Engineer: The target is a terminase from a viral metagenome, possibly just one domain, and a 64-residue minibinder sits against its mostly helical surface.

Target: MSWTVYQCLEREIANRQMSENDKIDILDAYKACIDTLETLYACIRALERCGLPEEDPEYKKLKDTWSKANDAHDIARDNFDAIDRRLVR

Starting binder: VRERVERRIERILGRITDPTAREVLEIFLDELDYYLPDGSEEAIDVFVDDAVWIVRRFIERGEQ

Modelled complex:
Amino acid sequence: MSWTVYQCLEREIANRQMSENDKIDILDAYKACIDTLETLYACIRALERCGLPEEDPEYKKLKDTWSKANDAHDIARDNFDAIDRRLVR
Amino acid sequence: VRERVERRIERILGRITDPTAREVLEIFLDELDYYLPDGSEEAIDVFVDDAVWIVRRFIERGEQ
Repeated sequence: MSWTVYQCLEREIANRQMSENDKIDILDAYKACIDTLETLYACIRALERCGLPEEDPEYKKLKDTWSKANDAHDIARDNFDAIDRRLVR
Repeated sequence: VRERVERRIERILGRITDPTAREVLEIFLDELDYYLPDGSEEAIDVFVDDAVWIVRRFIERGEQ
């Protein structure tokens, strides 16, 4: 995910009335969204490139890893949204 | 693929007039080939969903 989007977010929050801790919190939350998304893409690619049928035990392991990556990304987005919503004035 | 992805995002969000939201969308689209080299539909769906999520955030913040 784009660290250039991270810079857009930085530029926006520099002009807002918020503490340095609040700025760190929202930027760290967005970085977690980037990190989890990159993991999710890696899992999607692994599943698509594996050449295994869905009933194969190794396919099921890859699917479980994908499901966990998907959950982690959802949590990261929910956390970002919660922090961002708190900072809306 | 870029044009298809952009159309899907704009179908969901409507016309994007906020300059920062437009900039964020263009950044996402510029990185598309890097993240989606295989053009898989599931990866595209994830990309679109994420782009919608963050671009919408910038639209809504620009309206306040």

What does the site offer?

Analyst: Nonpolar patches around target V5, C8 and L9 and around L37, Y41 and I44, bordered by charged residues such as E12, E48, R77 and D84. The binder's second and third helices cover them. Every structure and outcome here is computed, and nothing is measured. Each variant is compared with the reference, the best binder so far.

Engineer: Binder F47 rests against target Y41. What does F47→I do?

Analyst: Predicted affinity holds steady. Isoleucine also meets Y41, so that contact apparently needs no aromatic ring.

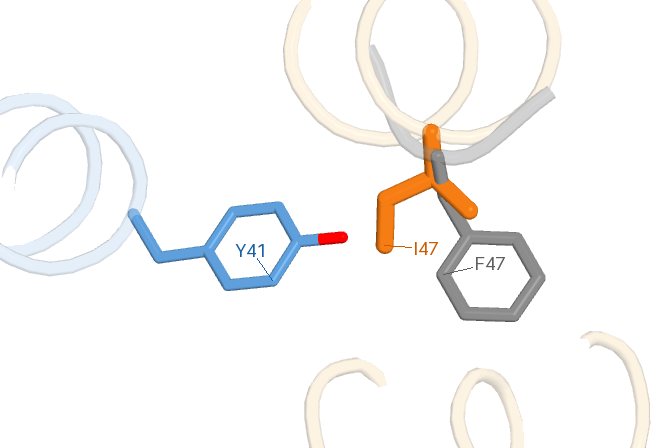
F47→I beside target Y41, with the old side chain gray, the new one orange and target residues blue. Each close-up shows one of several predicted models, with close polar atoms joined by dashes; the discussion ignores those that don't recur across predictions.

Engineer: And T20→W, at a second-helix position with no lasting target contact?

Analyst: The prediction is about level. Tryptophan reaches target C8 and R11, but binder E23 loses C8, so contacts may simply be traded.

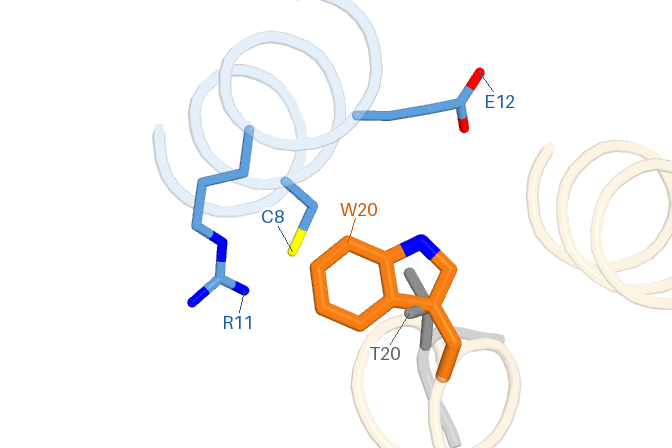
T20→W with target C8, R11 and E12.

Engineer: Binder D50 touches target M1 and L37, hydrogen-bonds to H73 and forms a salt bridge with R77. What about D50→E?

Analyst: Expected binding is similar. Glutamate gives up M1 but keeps L37 and both polar links, which probably matter more than side-chain length.

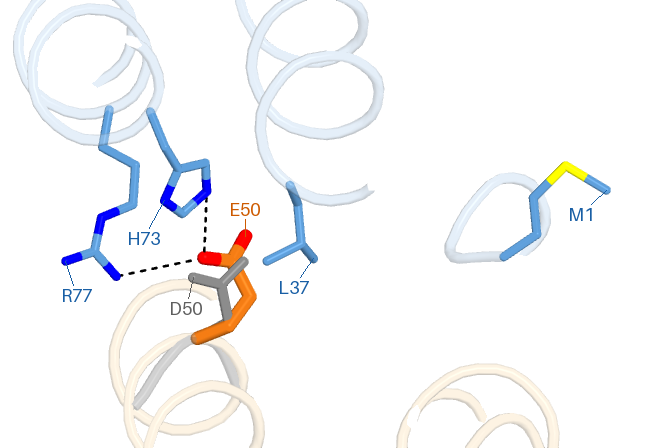
D50→E among target M1, L37, H73 and R77.

Engineer: The binder's terminal Q64 only grazes target V88. Does Q64→V matter?

Analyst: Hardly, in the prediction. Valine finds no steady partner, consistent with a peripheral position.

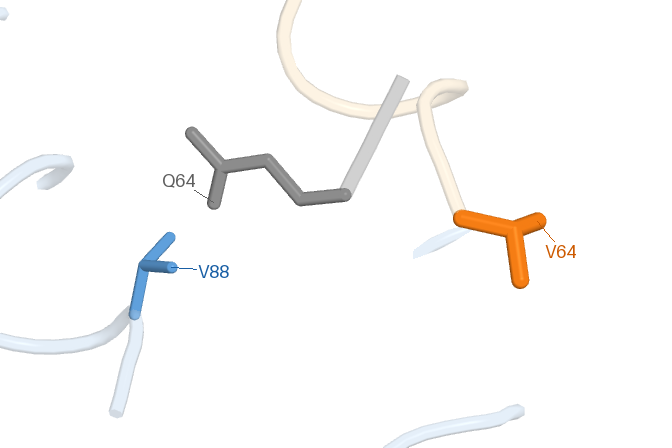
Q64→V near target V88.

Engineer: S40, in a binder loop, hydrogen-bonds to target E48. How does S40→R fare?

Analyst: It roughly ties in the prediction. Arginine forms a salt bridge with E48, perhaps offset by losses elsewhere, including binder E42's hydrogen bond to target W66.

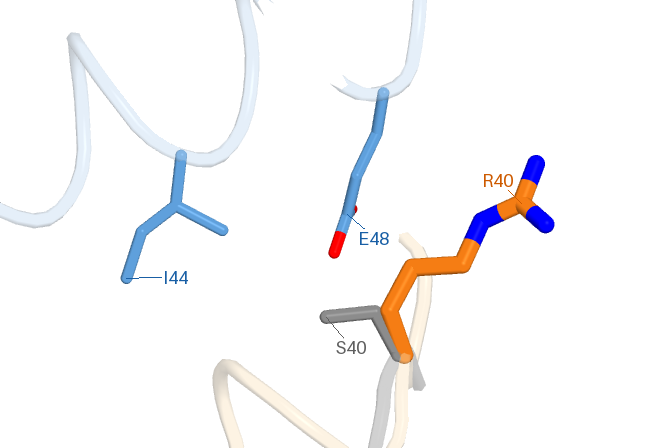
S40→R with target I44 and E48.

Engineer: E31, on the binder's second helix, hydrogen-bonds to target S2. What follows from E31→Q?

Analyst: Predicted affinity decreases. Glutamine stays against S2 without the bond, and binder F28 loses target V5. A neutral amide may be a poorer acceptor here than a carboxylate.

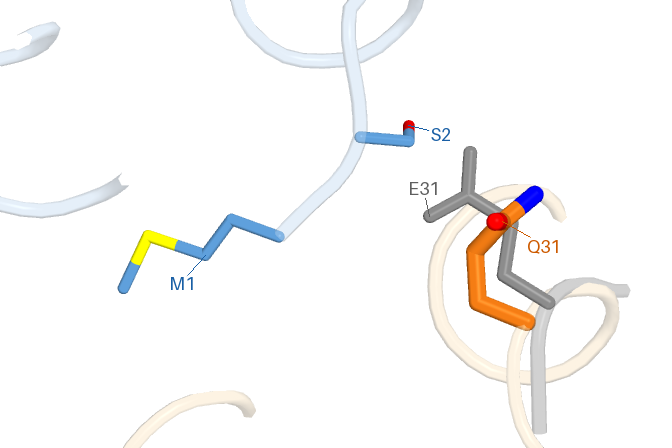
E31→Q beside target M1 and S2.

Engineer: Back at the contact with target Y41, what about F47→D?

Analyst: Modelled binding changes little. Aspartate hydrogen-bonds to Y41 and binder E31 gains target T4, while binder E23 loses target C8 and R11. These shifts may cancel.

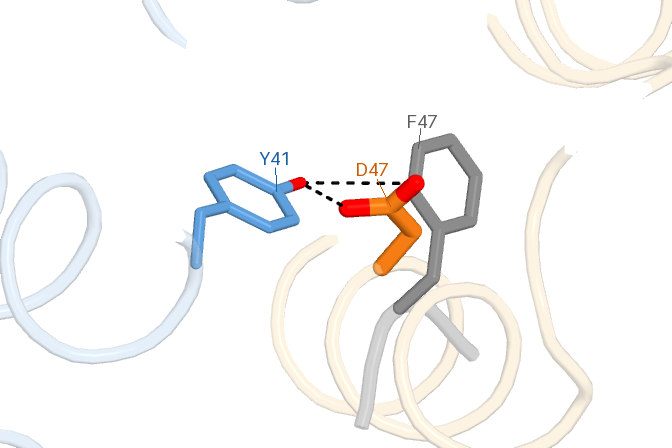
F47→D beside target Y41.

Engineer: Binder R57 forms salt bridges with target E12 and D84 and lies against F80. And R57→Y?

Analyst: No real change is predicted. Tyrosine contacts target L9, F80 and D84 and hydrogen-bonds to R16, plausibly compensating for the lost charge pairs.

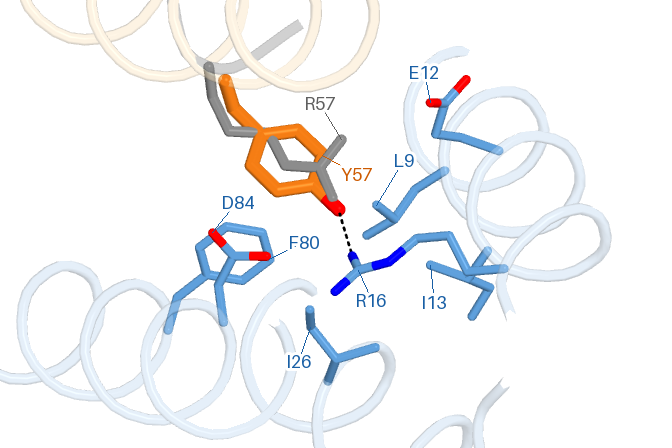
R57→Y with target L9, E12, R16, F80 and D84.

Engineer: What if the partner of target S2 changes through E31→P?

Analyst: It comes out about even in the prediction. Proline touches target M1 instead. Since it also lacks the S2 bond, that loss alone cannot explain the glutamine result.

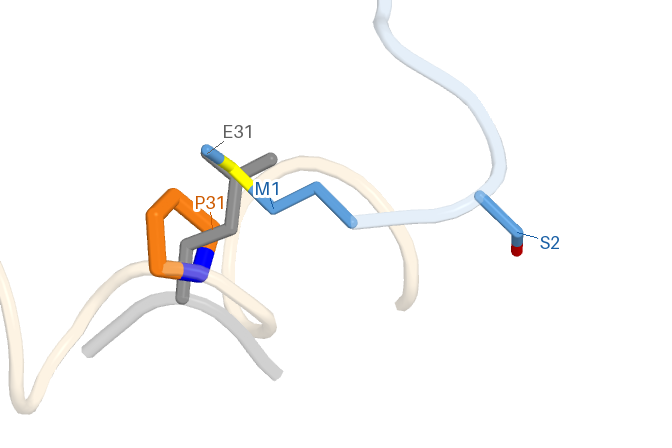
E31→P near target M1 and S2.

Engineer: Now I12→R, E42→M and V46→L together. I12, on the first helix, has no steady target contact. On the third, E42 touches target I44, hydrogen-bonds to W66 and sits near E48, while V46 touches target L40 and Y41.

Analyst: Predicted affinity increases, and this variant becomes the reference. Binder R12 stays off the interface, methionine lies against target I44 and W66, and leucine adds target L37 and I44 to valine's contacts. Fuller nonpolar packing and less repulsion from E48 may both help, but no mutation can be credited alone.

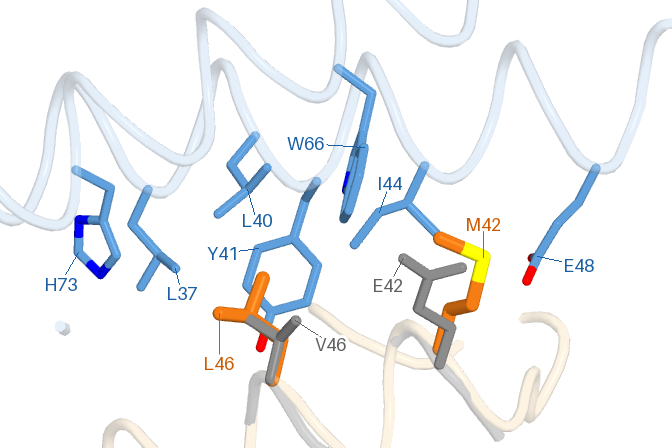
V46→L and E42→M with target L37, L40, Y41, I44, E48 and W66.

Engineer: Binder F58 covers target C8 and L9. What does F58→L do?

Analyst: It is expected to reduce affinity. Leucine only brushes L9, and neighboring binder R57 loses target E12 and F80. The smaller side chain probably cannot span this patch.

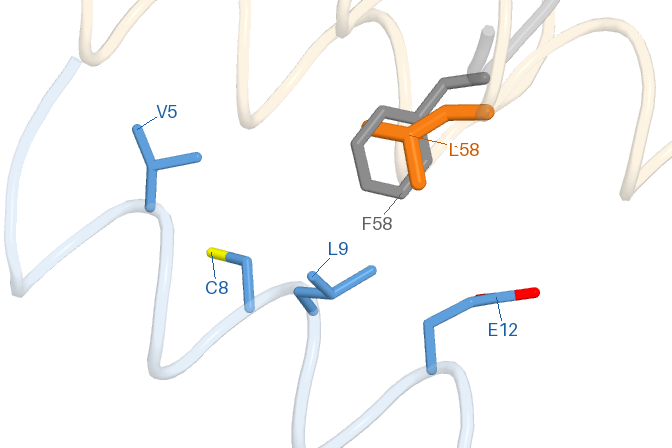
F58→L facing target V5, C8, L9 and E12.

Engineer: And F28→L, where the second-helix ring contacts target M1 and V5?

Analyst: That comes out ahead in the prediction and is carried forward. Leucine keeps V5, though a few contacts drop away and none appear. It may fit more comfortably, but the contacts don't explain the gain.

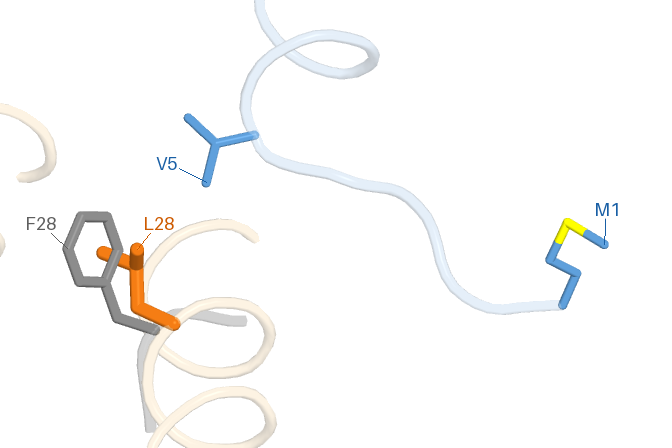
F28→L beside target M1 and V5.

Engineer: The binder's own first residue has no stable target contact. What about V1→M?

Analyst: The mutation is predicted to boost binding, and it joins the reference. Methionine has no stable contact either, so the interface offers no explanation.

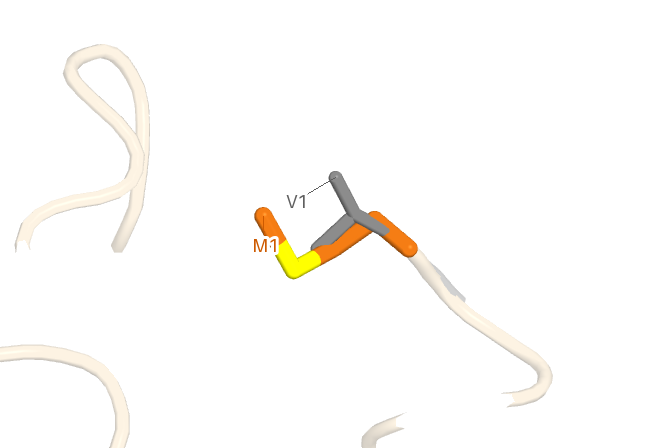
V1→M, with no target residue close enough to draw.

Engineer: In this reference, binder F58 touches target C8, L9 and E12. How does F58→H compare?

Analyst: It falls behind in the prediction. Histidine merely skims E12, and binder E23 and V24 both lose target C8. Taken with leucine, this suggests the position needs both bulk and nonpolar character.

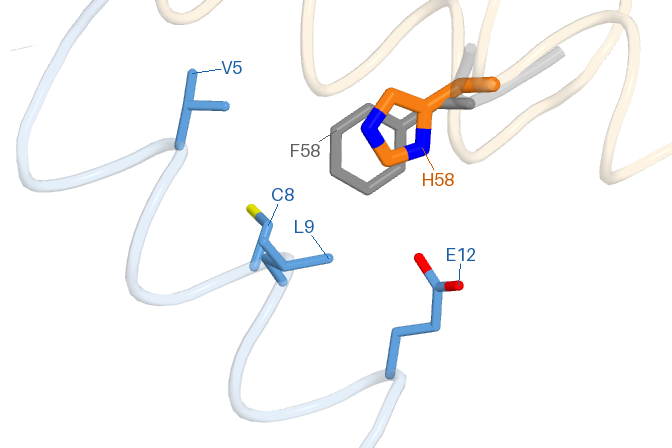
F58→H facing target V5, C8, L9 and E12.

Engineer: Binder M42 lies against target I44 and W66. And M42→I?

Analyst: Predicted affinity is essentially unchanged. Isoleucine keeps both contacts, so its branched shape seems acceptable.

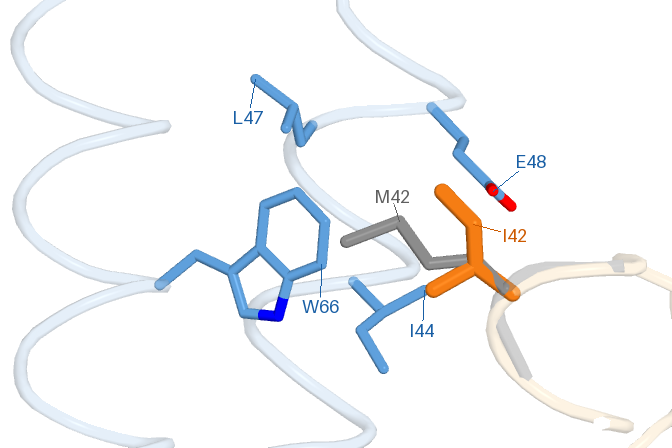
M42→I with target I44, L47, E48 and W66.

Engineer: Consider E31→V, D50→E and A51→L together. Binder E31 bonds to target S2, D50 engages target M1, L37, H73 and R77, and A51 has no steady partner.

Analyst: Predicted affinity decreases sharply. Valine loses S2, glutamate keeps its polar links, and leucine scarcely reaches target M1. Binder I27 also loses target V5, and R57 its bridge to target E12. D50→E alone is neutral on the starting binder, so the other mutations or the combination may be responsible, but the cause isn't isolated.

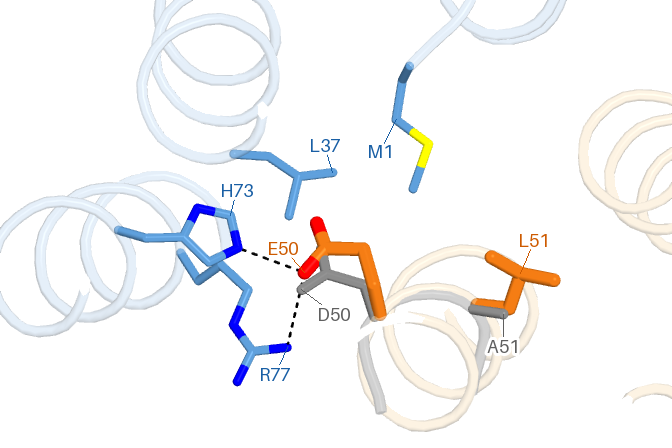
D50→E and A51→L among target M1, L37, H73 and R77.

Engineer: Binder F47 now has a backbone hydrogen bond to target Y41. What happens with F47→E?

Analyst: It is predicted to diminish binding. Glutamate hydrogen-bonds to Y41, but despite some gains elsewhere, binder Y35, D50 and R57 lose links to target E38, L37 and E12, respectively. Aspartate is tolerated on the starting binder, so length or the changed surroundings may matter more than charge alone.

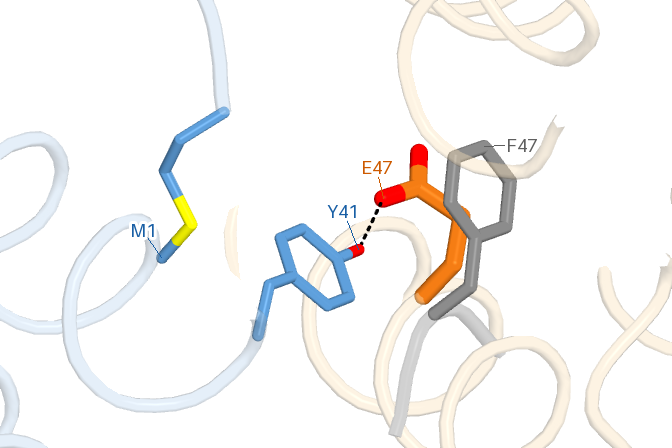
F47→E near target M1 and Y41.

Engineer: V24, on the binder's second helix, nestles against target V5 and C8. What about V24→M?

Analyst: That comes out far behind in the prediction. Methionine touches the same pair, but binder E23 and F58 lose target C8, and R61 loses its backbone bond to target R16. The longer side chain probably crowds a snug spot.

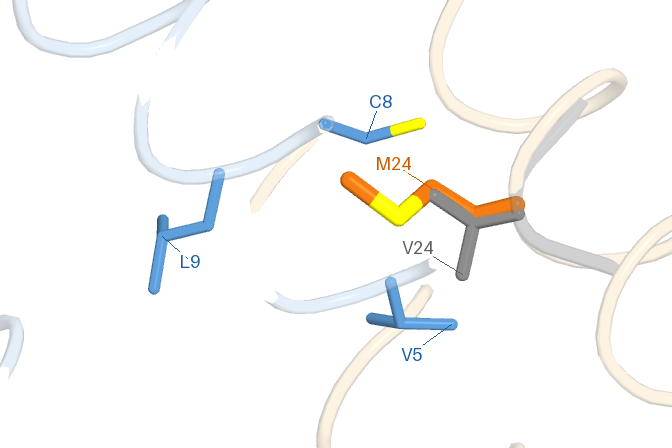
V24→M against target V5, C8 and L9.

Engineer: And M42→A, at the contact with target I44 and W66?

Analyst: Expected affinity stays about the same, although alanine only brushes target I44 and E48. Methionine's packing therefore seems dispensable. The earlier gain may owe more to removing glutamate or to the accompanying mutations.

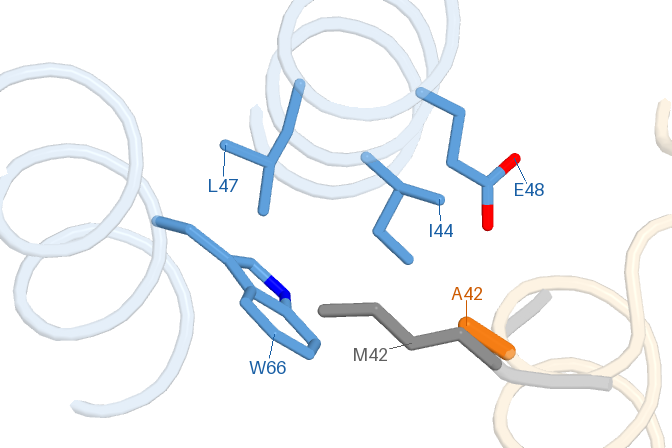
M42→A with target I44, L47, E48 and W66.

Engineer: Which design ranks best overall?

Analyst: The one carrying V1→M, I12→R, F28→L, E42→M and V46→L. It comes out far ahead of the start in the prediction, with a confidently modelled interface.

Final binder: MRERVERRIERRLGRITDPTAREVLEILLDELDYYLPDGSEMAIDLFVDDAVWIVRRFIERGEQ

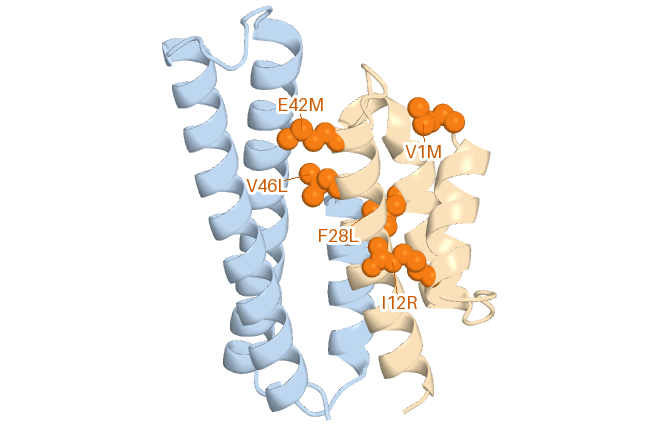
The final complex, with the target pale blue, the binder pale orange and side chains that differ from the start as orange spheres.

Engineer: So what does this target want from a binder?

Analyst: The predictions favor carefully sized nonpolar side chains over target V5, C8 and L9: compact valine at binder position 24, leucine at 28 and phenylalanine at 58. The best design also places leucine at 46 against target L37, L40 and Y41, and an uncharged residue at 42, where size matters little.

In that model, binder W53 and I54 cover target Y30 and F80, though no variant tests them. Binder D49 and D50 pair with target R77, and binder R57 and R61 with target D84. Either acid seems to serve at 50, and tyrosine can substitute at 57.

The predictions argue against methionine at 24, leucine or histidine at 58, glutamine at 31, glutamate at 47, and combining E31→V, D50→E and A51→L. They favor preserving the fit of neighboring residues, since a new contact often comes with losses elsewhere.